A lysine on a helix of the target, a bacterial plasmid stabilization protein, meets the starting nanobody in three ways at once: a backbone hydrogen bond, side-chain packing and a salt bridge. All structures here are computed, and every effect on binding is a prediction drawn from them, with nothing measured.

Target sequence: MYRIIIKKRAKKFIDKLPKQEKLRLVTAIEELPNGSDIKKMKGHDDLMRLRVGDYRVVYTVDNGELIVLVIDAGNRGEIYNRY

Starting nanobody (VHH): QVQLQESGGGLVQAGGSLRLSCAASGRTEDVDVMGWYRQAPGKEREFVATINLGLSTNYADSVKGRFTISRDNAKNTVYLQMNSLKPEDTAVYYCAALEAVVLPPWPLTPEFMDYWGQGTQVTVSS

Co-folded model of the target and the binder:
Amino acid sequence: MYRIIIKKRAKKFIDKLPKQEKLRLVTAIEELPNGSDIKKMKGHDDLMRLRVGDYRVVYTVDNGELIVLVIDAGNRGEIYNRY
Amino acid sequence: QVQLQESGGGLVQAGGSLRLSCAASGRTEDVDVMGWYRQAPGKEREFVATINLGLSTNYADSVKGRFTISRDNAKNTVYLQMNSLKPEDTAVYYCAALEAVVLPPWPLTPEFMDYWGQGTQVTVSS
Repeated sequence: MYRIIIKKRAKKFIDKLPKQEKLRLVTAIEELPNGSDIKKMKGHDDLMRLRVGDYRVVYTVDNGELIVLVIDAGNRGEIYNRY
Repeated sequence: QVQLQESGGGLVQAGGSLRLSCAASGRTEDVDVMGWYRQAPGKEREFVATINLGLSTNYADSVKGRFTISRDNAKNTVYLQMNSLKPEDTAVYYCAALEAVVLPPWPLTPEFMDYWGQGTQVTVSS
């Protein structure tokens, strides 16, 4: 089972969400690196993107240490513009 | 961004005690995990103890029962009470901080930490 590190930018976004949306997003994050709406981010080595509705979660996976590092989270447009 | 300053190191006889302090300054509002690491001559830096904002602690097996980490969130300061010191505890002790939530809390290896102090020498004589 992978351990999760949620960096400050992602944490700040998640903490602002309404309770139901926060729960939905955190539940999907806790299933990483598994999930149905996952893909690599073009032009960014080792960055992965998880889609949860209109939300996007940017993360990396260290398979040697079994660690998911969640770097960022935001709405679709915010993540598209940043990455 | 975040500066860490250790204090409290020194020379002590085996069986003695020392208390280390690490004050965090700068943009500390995003710091969740703080901790102590150490590096003996010729060895890699190793985990000693961590504590998060919720006061959950983790210890290296080699120090459990002898060292206690604690935290004053109002002062952005962490402490390491070191009792029953042994010569093998001799090392430079570094304070470290991480701007992240760790789920579940577990011992973090040095490469995960965002900020480091300059280190304080602890020498335990036989």

Numbering runs sequentially along each chain and follows no antibody scheme. The lysine is target Lys8, and its partner is Glu99 in the binder's CDR3 loop. Further along that loop, Val101 and Leu103 pair their backbones with Ile6 and Ile4 of a target strand, while binder Trp106 and Phe112 cover target Ile5 and Ile67. Binder Asp30 and Asp114 form salt bridges with target Lys12 and Lys7, respectively. Each trial edits the binder, starting from the best design so far.

Trial 1 changes Phe112 to Tyr in CDR3, and the variant scores above the starting design. The ring still lies against target Ile5 and Ile67, and it now adds a hydrogen bond to target Asp62. The hydroxyl probably helps by reaching a polar partner at the edge of a hydrophobic patch without giving up any packing. Tyr112 is carried forward.

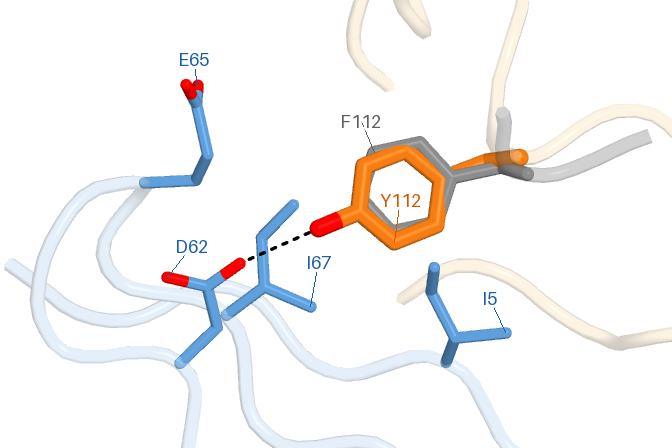
Phe112 to Tyr, with the old side chain in gray, the new one in orange, and target Ile5, Asp62, Glu65 and Ile67 in blue. Each close-up shows one of several predicted models, with close polar atoms joined by dashes; the text goes by what most predictions agree on, which may be fewer bonds.

Trial 2, Trp106 to Tyr in CDR3, comes out behind in the prediction. In the best design so far the tryptophan rests on target Arg3. The tyrosine touches both Arg3 and Ile67, but binder Glu111 now sits near the like charge of target Asp62. That repulsion, or the smaller ring, may account for the loss, and Trp106 stays.

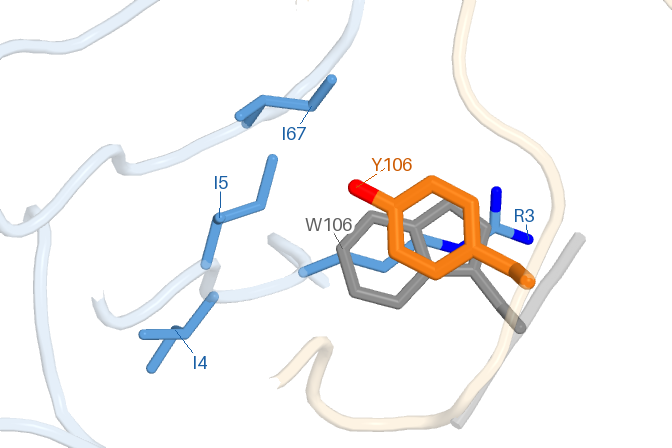
Trp106 to Tyr beside target Arg3, Ile4, Ile5 and Ile67.

Trial 3 takes Ala100 to Ile in CDR3 and scores far below the best design so far. Alanine fits against target Lys7, between two binder residues that hydrogen-bond to the target's backbone. With isoleucine, the binder has no reliably predicted position. A branched side chain may be too bulky where the chains run so close.

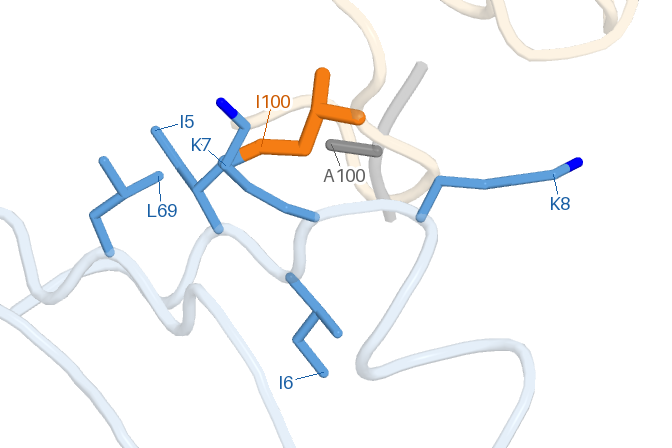
Ala100 to Ile among target Ile5, Ile6, Lys7, Lys8 and Leu69.

Trial 4 combines Asp30 to Gly in CDR1 with Asp114 to Thr in CDR3, and the modelled interaction gets much weaker. The edits remove the acids that pair with target Lys12 and Lys7, along with a side chain that leans on target Lys8. No dependable complex emerges. Lost charge pairing is a likely cause, though the share of each edit is unknown.

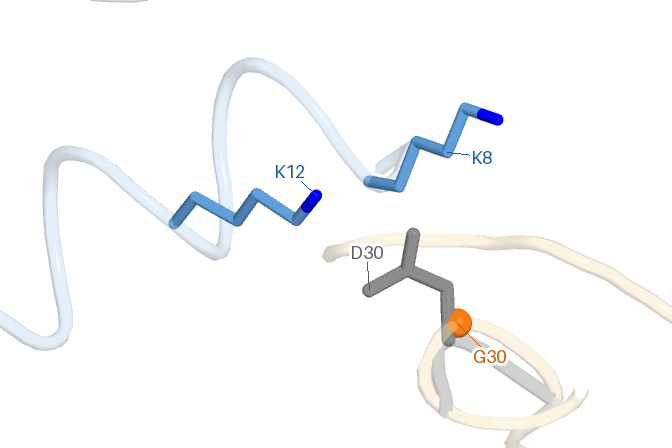
Asp30 to Gly near target Lys8 and Lys12, with the variant laid onto the earlier design's pose.

In trial 5, Asp30 to Arg alone is far inferior by the score. The aspartate's salt bridge to target Lys12 is no longer possible, and the binder's placement becomes uncertain. Arginine brings a positive charge to a position facing target Lys8 and Lys12, so attraction plausibly turns into repulsion.

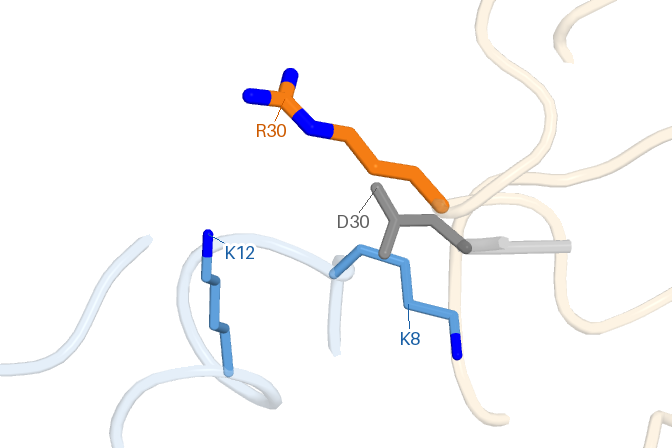
Asp30 to Arg next to target Lys8 and Lys12.

Trial 6 makes two CDR1 edits, Asp30 to Thr and Asp32 to Pro, and comes out far behind in the prediction. Before the edits, Asp30 pairs with target Lys12 and Asp32 only grazes target Lys11; afterwards the complex is too uncertain to read. Removing two acids near a lysine-rich helix could explain this, as could a proline reshaping the loop.

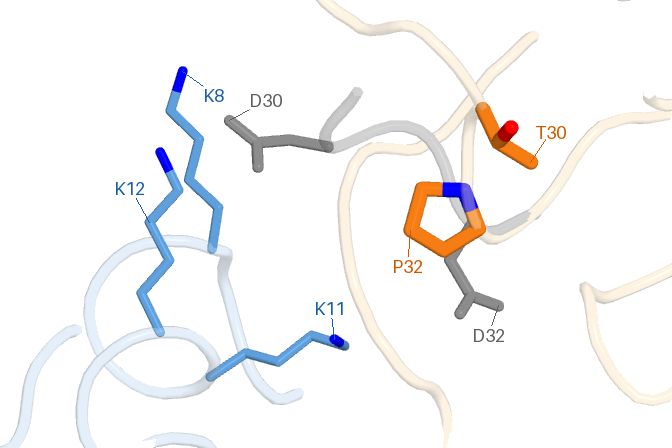
Asp30 to Thr and Asp32 to Pro, laid onto the earlier design's pose, with target Lys8, Lys11 and Lys12.

With Ala100 to Asn in trial 7, the modelled interaction becomes far weaker. The methyl group that sits against target Lys7 gives way to a larger, polar amide, and no trustworthy arrangement is predicted. Asparagine and isoleucine differ greatly in polarity, which suggests that size is their shared problem.

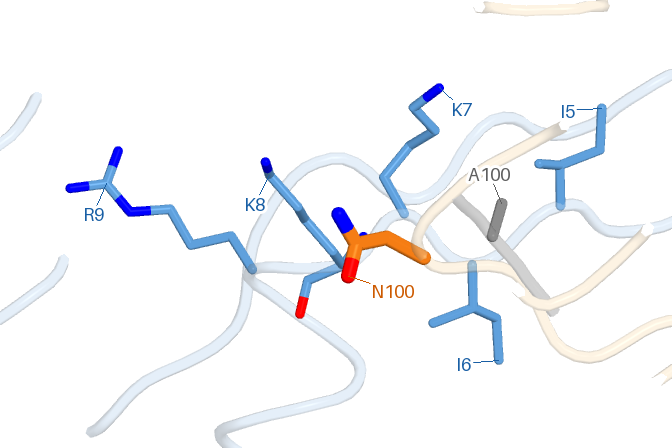
Ala100 to Asn, laid onto the earlier design's pose, along target residues Ile5 to Arg9.

Trial 8, Ala100 to Phe, scores far below the best design so far. An aromatic ring can in principle lie along a lysine side chain, but here alanine's contact with target Lys7 has no clear successor, because the binder cannot be placed with confidence. Lack of room is again the simplest reading.

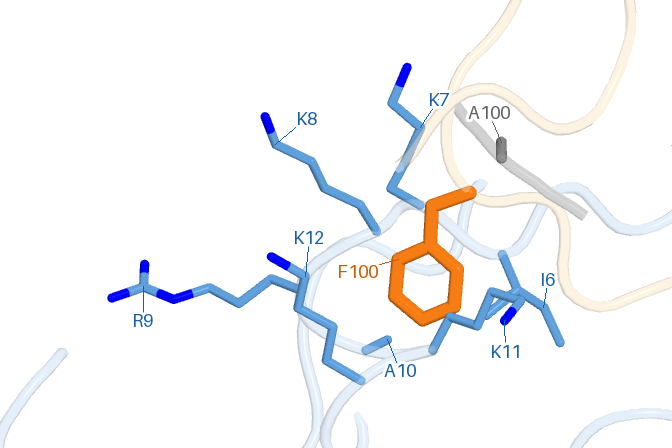
Ala100 to Phe, laid onto the earlier design's pose, along target residues Ile6 to Lys12.

Trial 9 pairs Val102 to Leu with Tyr112 to Leu, both in CDR3, and is much inferior by the score. Val102 only brushes target Ile4 and Ile5, whereas Tyr112 covers target Ile5 and Ile67 and bonds to Asp62. The variant has no settled binding mode. Leucine at 112 lacks both ring and hydroxyl, but extra bulk at 102 could also disturb the strand pairing. Neither edit is kept.

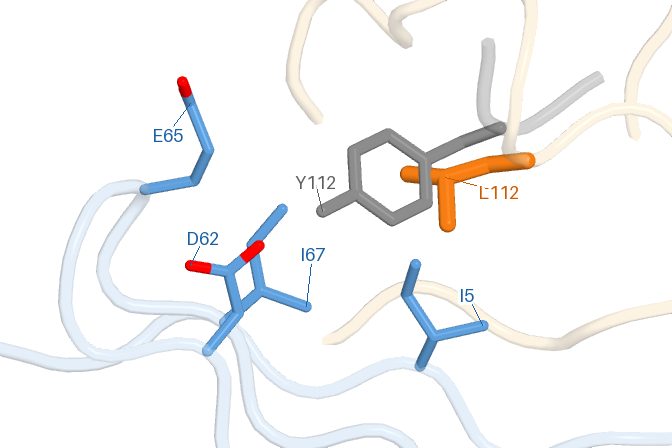
Tyr112 to Leu with target Ile5, Asp62, Glu65 and Ile67.

Trial 10 changes Thr109 to Pro in CDR3, and the modelled interaction gets stronger. Threonine makes no consistent contact with the target, while proline sits against target Glu65 and Ile67. Its ring seems to extend the covered hydrophobic patch, and its restricted backbone may also steady the loop. Pro109 joins Tyr112 in the best design so far.

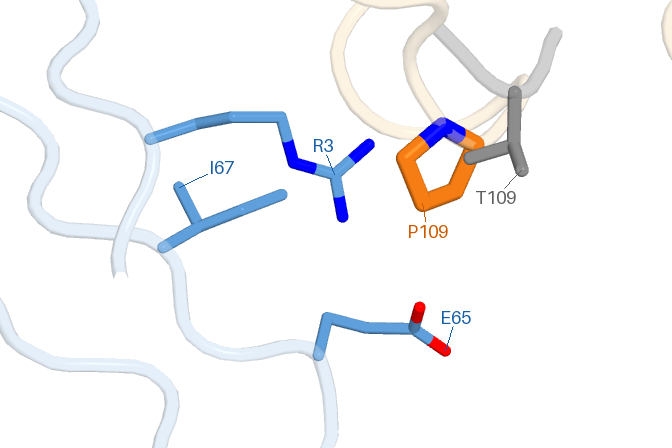
Thr109 to Pro near target Arg3, Glu65 and Ile67.

Trial 11 makes the CDR3 edits Leu103 to Arg and Tyr112 to Phe, and falls far behind in the prediction. Leu103 shares a backbone hydrogen bond with target Ile4, and Tyr112 uses its hydroxyl to reach target Asp62; the variant yields no credible complex. Since the starting design docks with Phe112, suspicion falls on a charged arginine beside the target's isoleucines, though that edit is not tested alone.

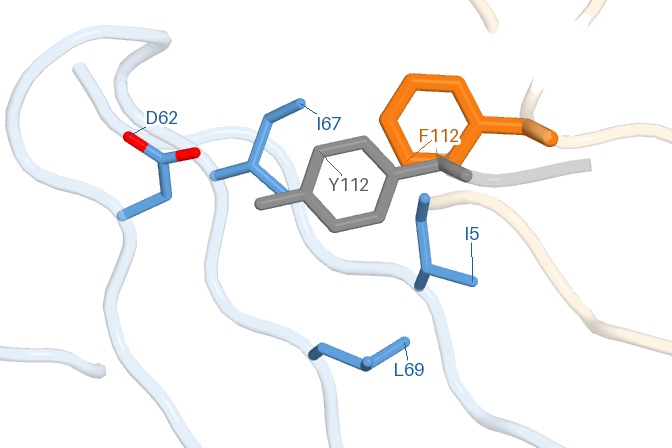
Tyr112 to Phe with target Ile5, Asp62, Ile67 and Leu69.

In trial 12, Pro109 to Ser scores far below the best design so far. Where proline presses on target Glu65 and Ile67, serine keeps only a glancing touch on Glu65. Serine and threonine are both polar and allow more backbone motion, and both trail proline, which supports a role for the rigid, nonpolar ring.

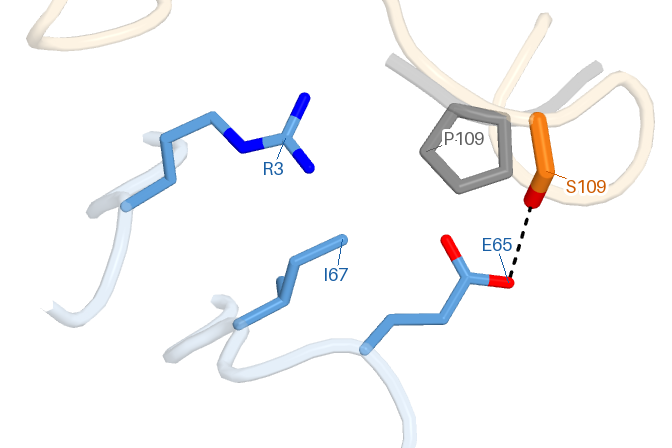
Pro109 to Ser near target Arg3, Glu65 and Ile67.

Trial 13, Ala100 to Gln, is far inferior by the score. Alanine's close fit against target Lys7 gives way to a complex with no well-defined geometry. Even a flexible side chain fares poorly here, as do the branched, short polar and aromatic ones. All are larger than alanine, so the space is probably tight.

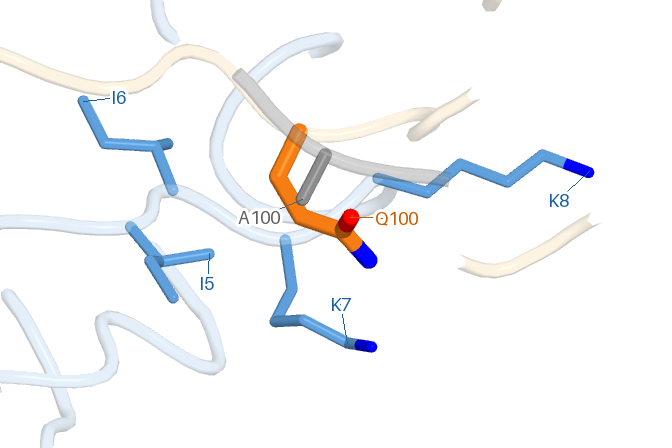
Ala100 to Gln beside target Ile5, Ile6, Lys7 and Lys8.

Trial 14 combines Asp30 to Tyr in CDR1 with Val101 to Tyr in CDR3, and the modelled interaction gets weaker. Tyr30 lies against target Lys8 and Lys12 but forms no salt bridge. Tyr101 keeps valine's backbone bond to target Ile6 and its contact with Lys11, and adds packing against Ile6 and Asp15 and a hydrogen bond to Asp15. Elsewhere, binder Pro109 loses contact with target Glu65. The gains apparently do not repay the losses, although the two edits cannot be judged separately.

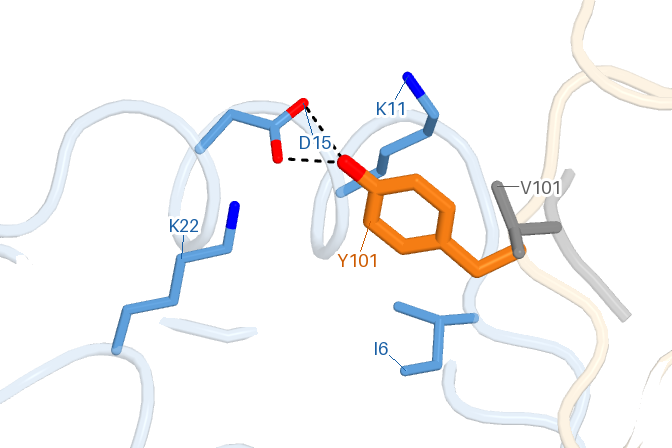
Val101 to Tyr with target Ile6, Lys11, Asp15 and Lys22.

Trial 15 pairs Pro104 to Gly with Glu111 to Lys, both in CDR3, and comes out far ahead in the prediction. Glu111 sits near the like charge of target Glu65, whereas Lys111 forms a salt bridge with target Asp62. Glycine gives up most of proline's contact with target Arg3, and the loop's other contacts shift: binder Pro105 now meets Arg3, binder Trp106 leaves it, and binder Leu103 settles against target Ile4 and Ile6. Better charge matching and a freer backbone may both contribute, and neither is isolated. Both edits are carried forward.

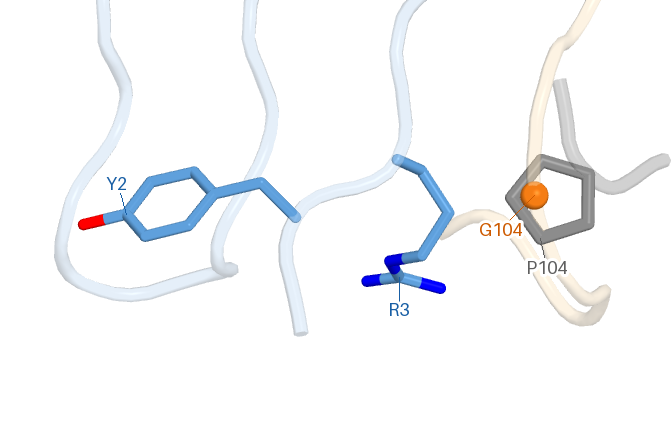
Pro104 to Gly next to target Tyr2 and Arg3.

With Leu108 to Glu in CDR3, trial 16 scores far below the best design so far. Leucine rests on target Arg3 and Ile5, and the glutamate variant has no reliable docking. An acid might be expected to pair with the arginine, but the cost of placing a charge against the isoleucine probably dominates.

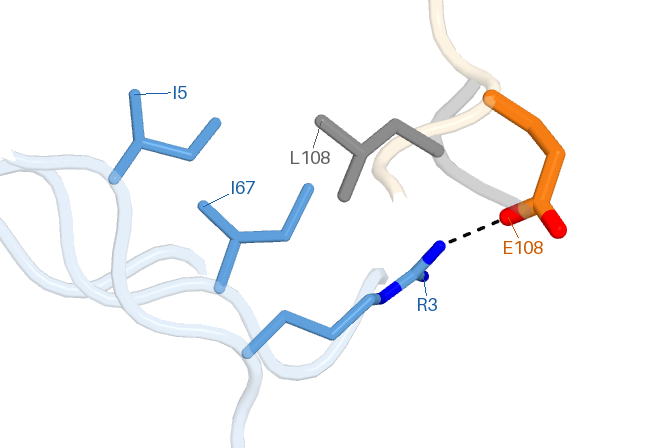
Leu108 to Glu among target Arg3, Ile5 and Ile67.

Trial 17 changes Val102 to Thr in CDR3, and the modelled interaction becomes much weaker. Valine hardly reaches target Ile4, and the similarly shaped threonine only skims Ile4 and Ile5. Further away, binder Glu99 loses its packing and salt bridge with target Lys8, which binder Asp32 takes over, and binder Trp106 replaces Pro105 against target Arg3. The local contacts do not explain so large a drop; a shift of the loop might.

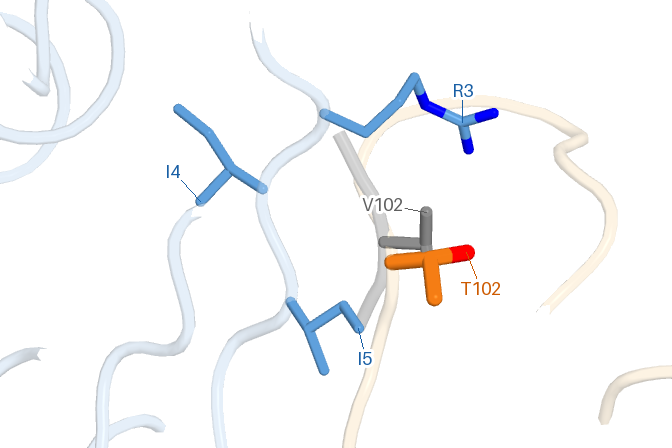
Val102 to Thr beside target Arg3, Ile4 and Ile5.

Trial 18, Pro107 to Leu in CDR3, is far inferior by the score. Either residue hydrogen-bonds through its backbone to target Arg3, but in the variant the neighbouring binder Leu108 no longer lies against that arginine. The visible change is small for such a loss, and proline may serve mainly to hold the loop's shape. Pro107 stays.

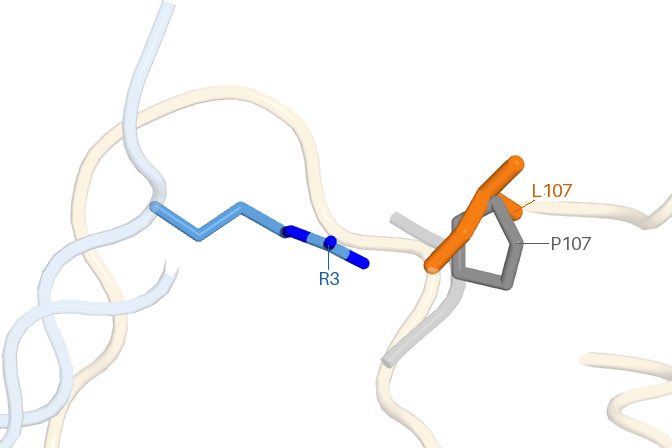
Pro107 to Leu next to target Arg3.

The best design overall is the one from trial 15, which carries Pro104 to Gly, Thr109 to Pro, Glu111 to Lys and Phe112 to Tyr. It scores far above the starting design, and its interface is predicted with confidence.

Final sequence: QVQLQESGGGLVQAGGSLRLSCAASGRTEDVDVMGWYRQAPGKEREFVATINLGLSTNYADSVKGRFTISRDNAKNTVYLQMNSLKPEDTAVYYCAALEAVVLGPWPLPPKYMDYWGQGTQVTVSS

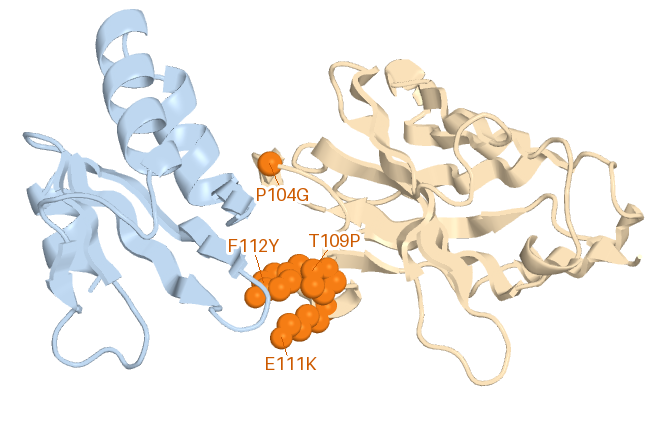
The whole final complex, with the target in pale blue, the binder in pale orange and the side chains that differ from the start as orange spheres.

Against this target, the predictions favor a CDR3 that runs along the exposed strand, with the backbones of binder Glu99, Val101 and Leu103 bonded to target Lys8, Ile6 and Ile4. Within that stretch they prefer a small alanine at 100 and valine at 102. The target patch around Ile5 and Ile67 is best covered by a nonpolar leucine at binder position 108, proline at 109 and tyrosine at 112, whose hydroxyl also reaches target Asp62. Near target Arg3, binder Trp106 and Pro107 are preferred to the replacements tried.

The favored charges differ across the site. Binder acids at 30, 99 and 114 face target Lys7, Lys8 and Lys12, while a lysine at 111, tested only together with glycine at 104, faces the target's acidic Asp62. The predictions argue against enlarging position 100, giving up the acid at 30, putting polar side chains at 102, 108 or 109, and replacing the prolines at 107 and 109.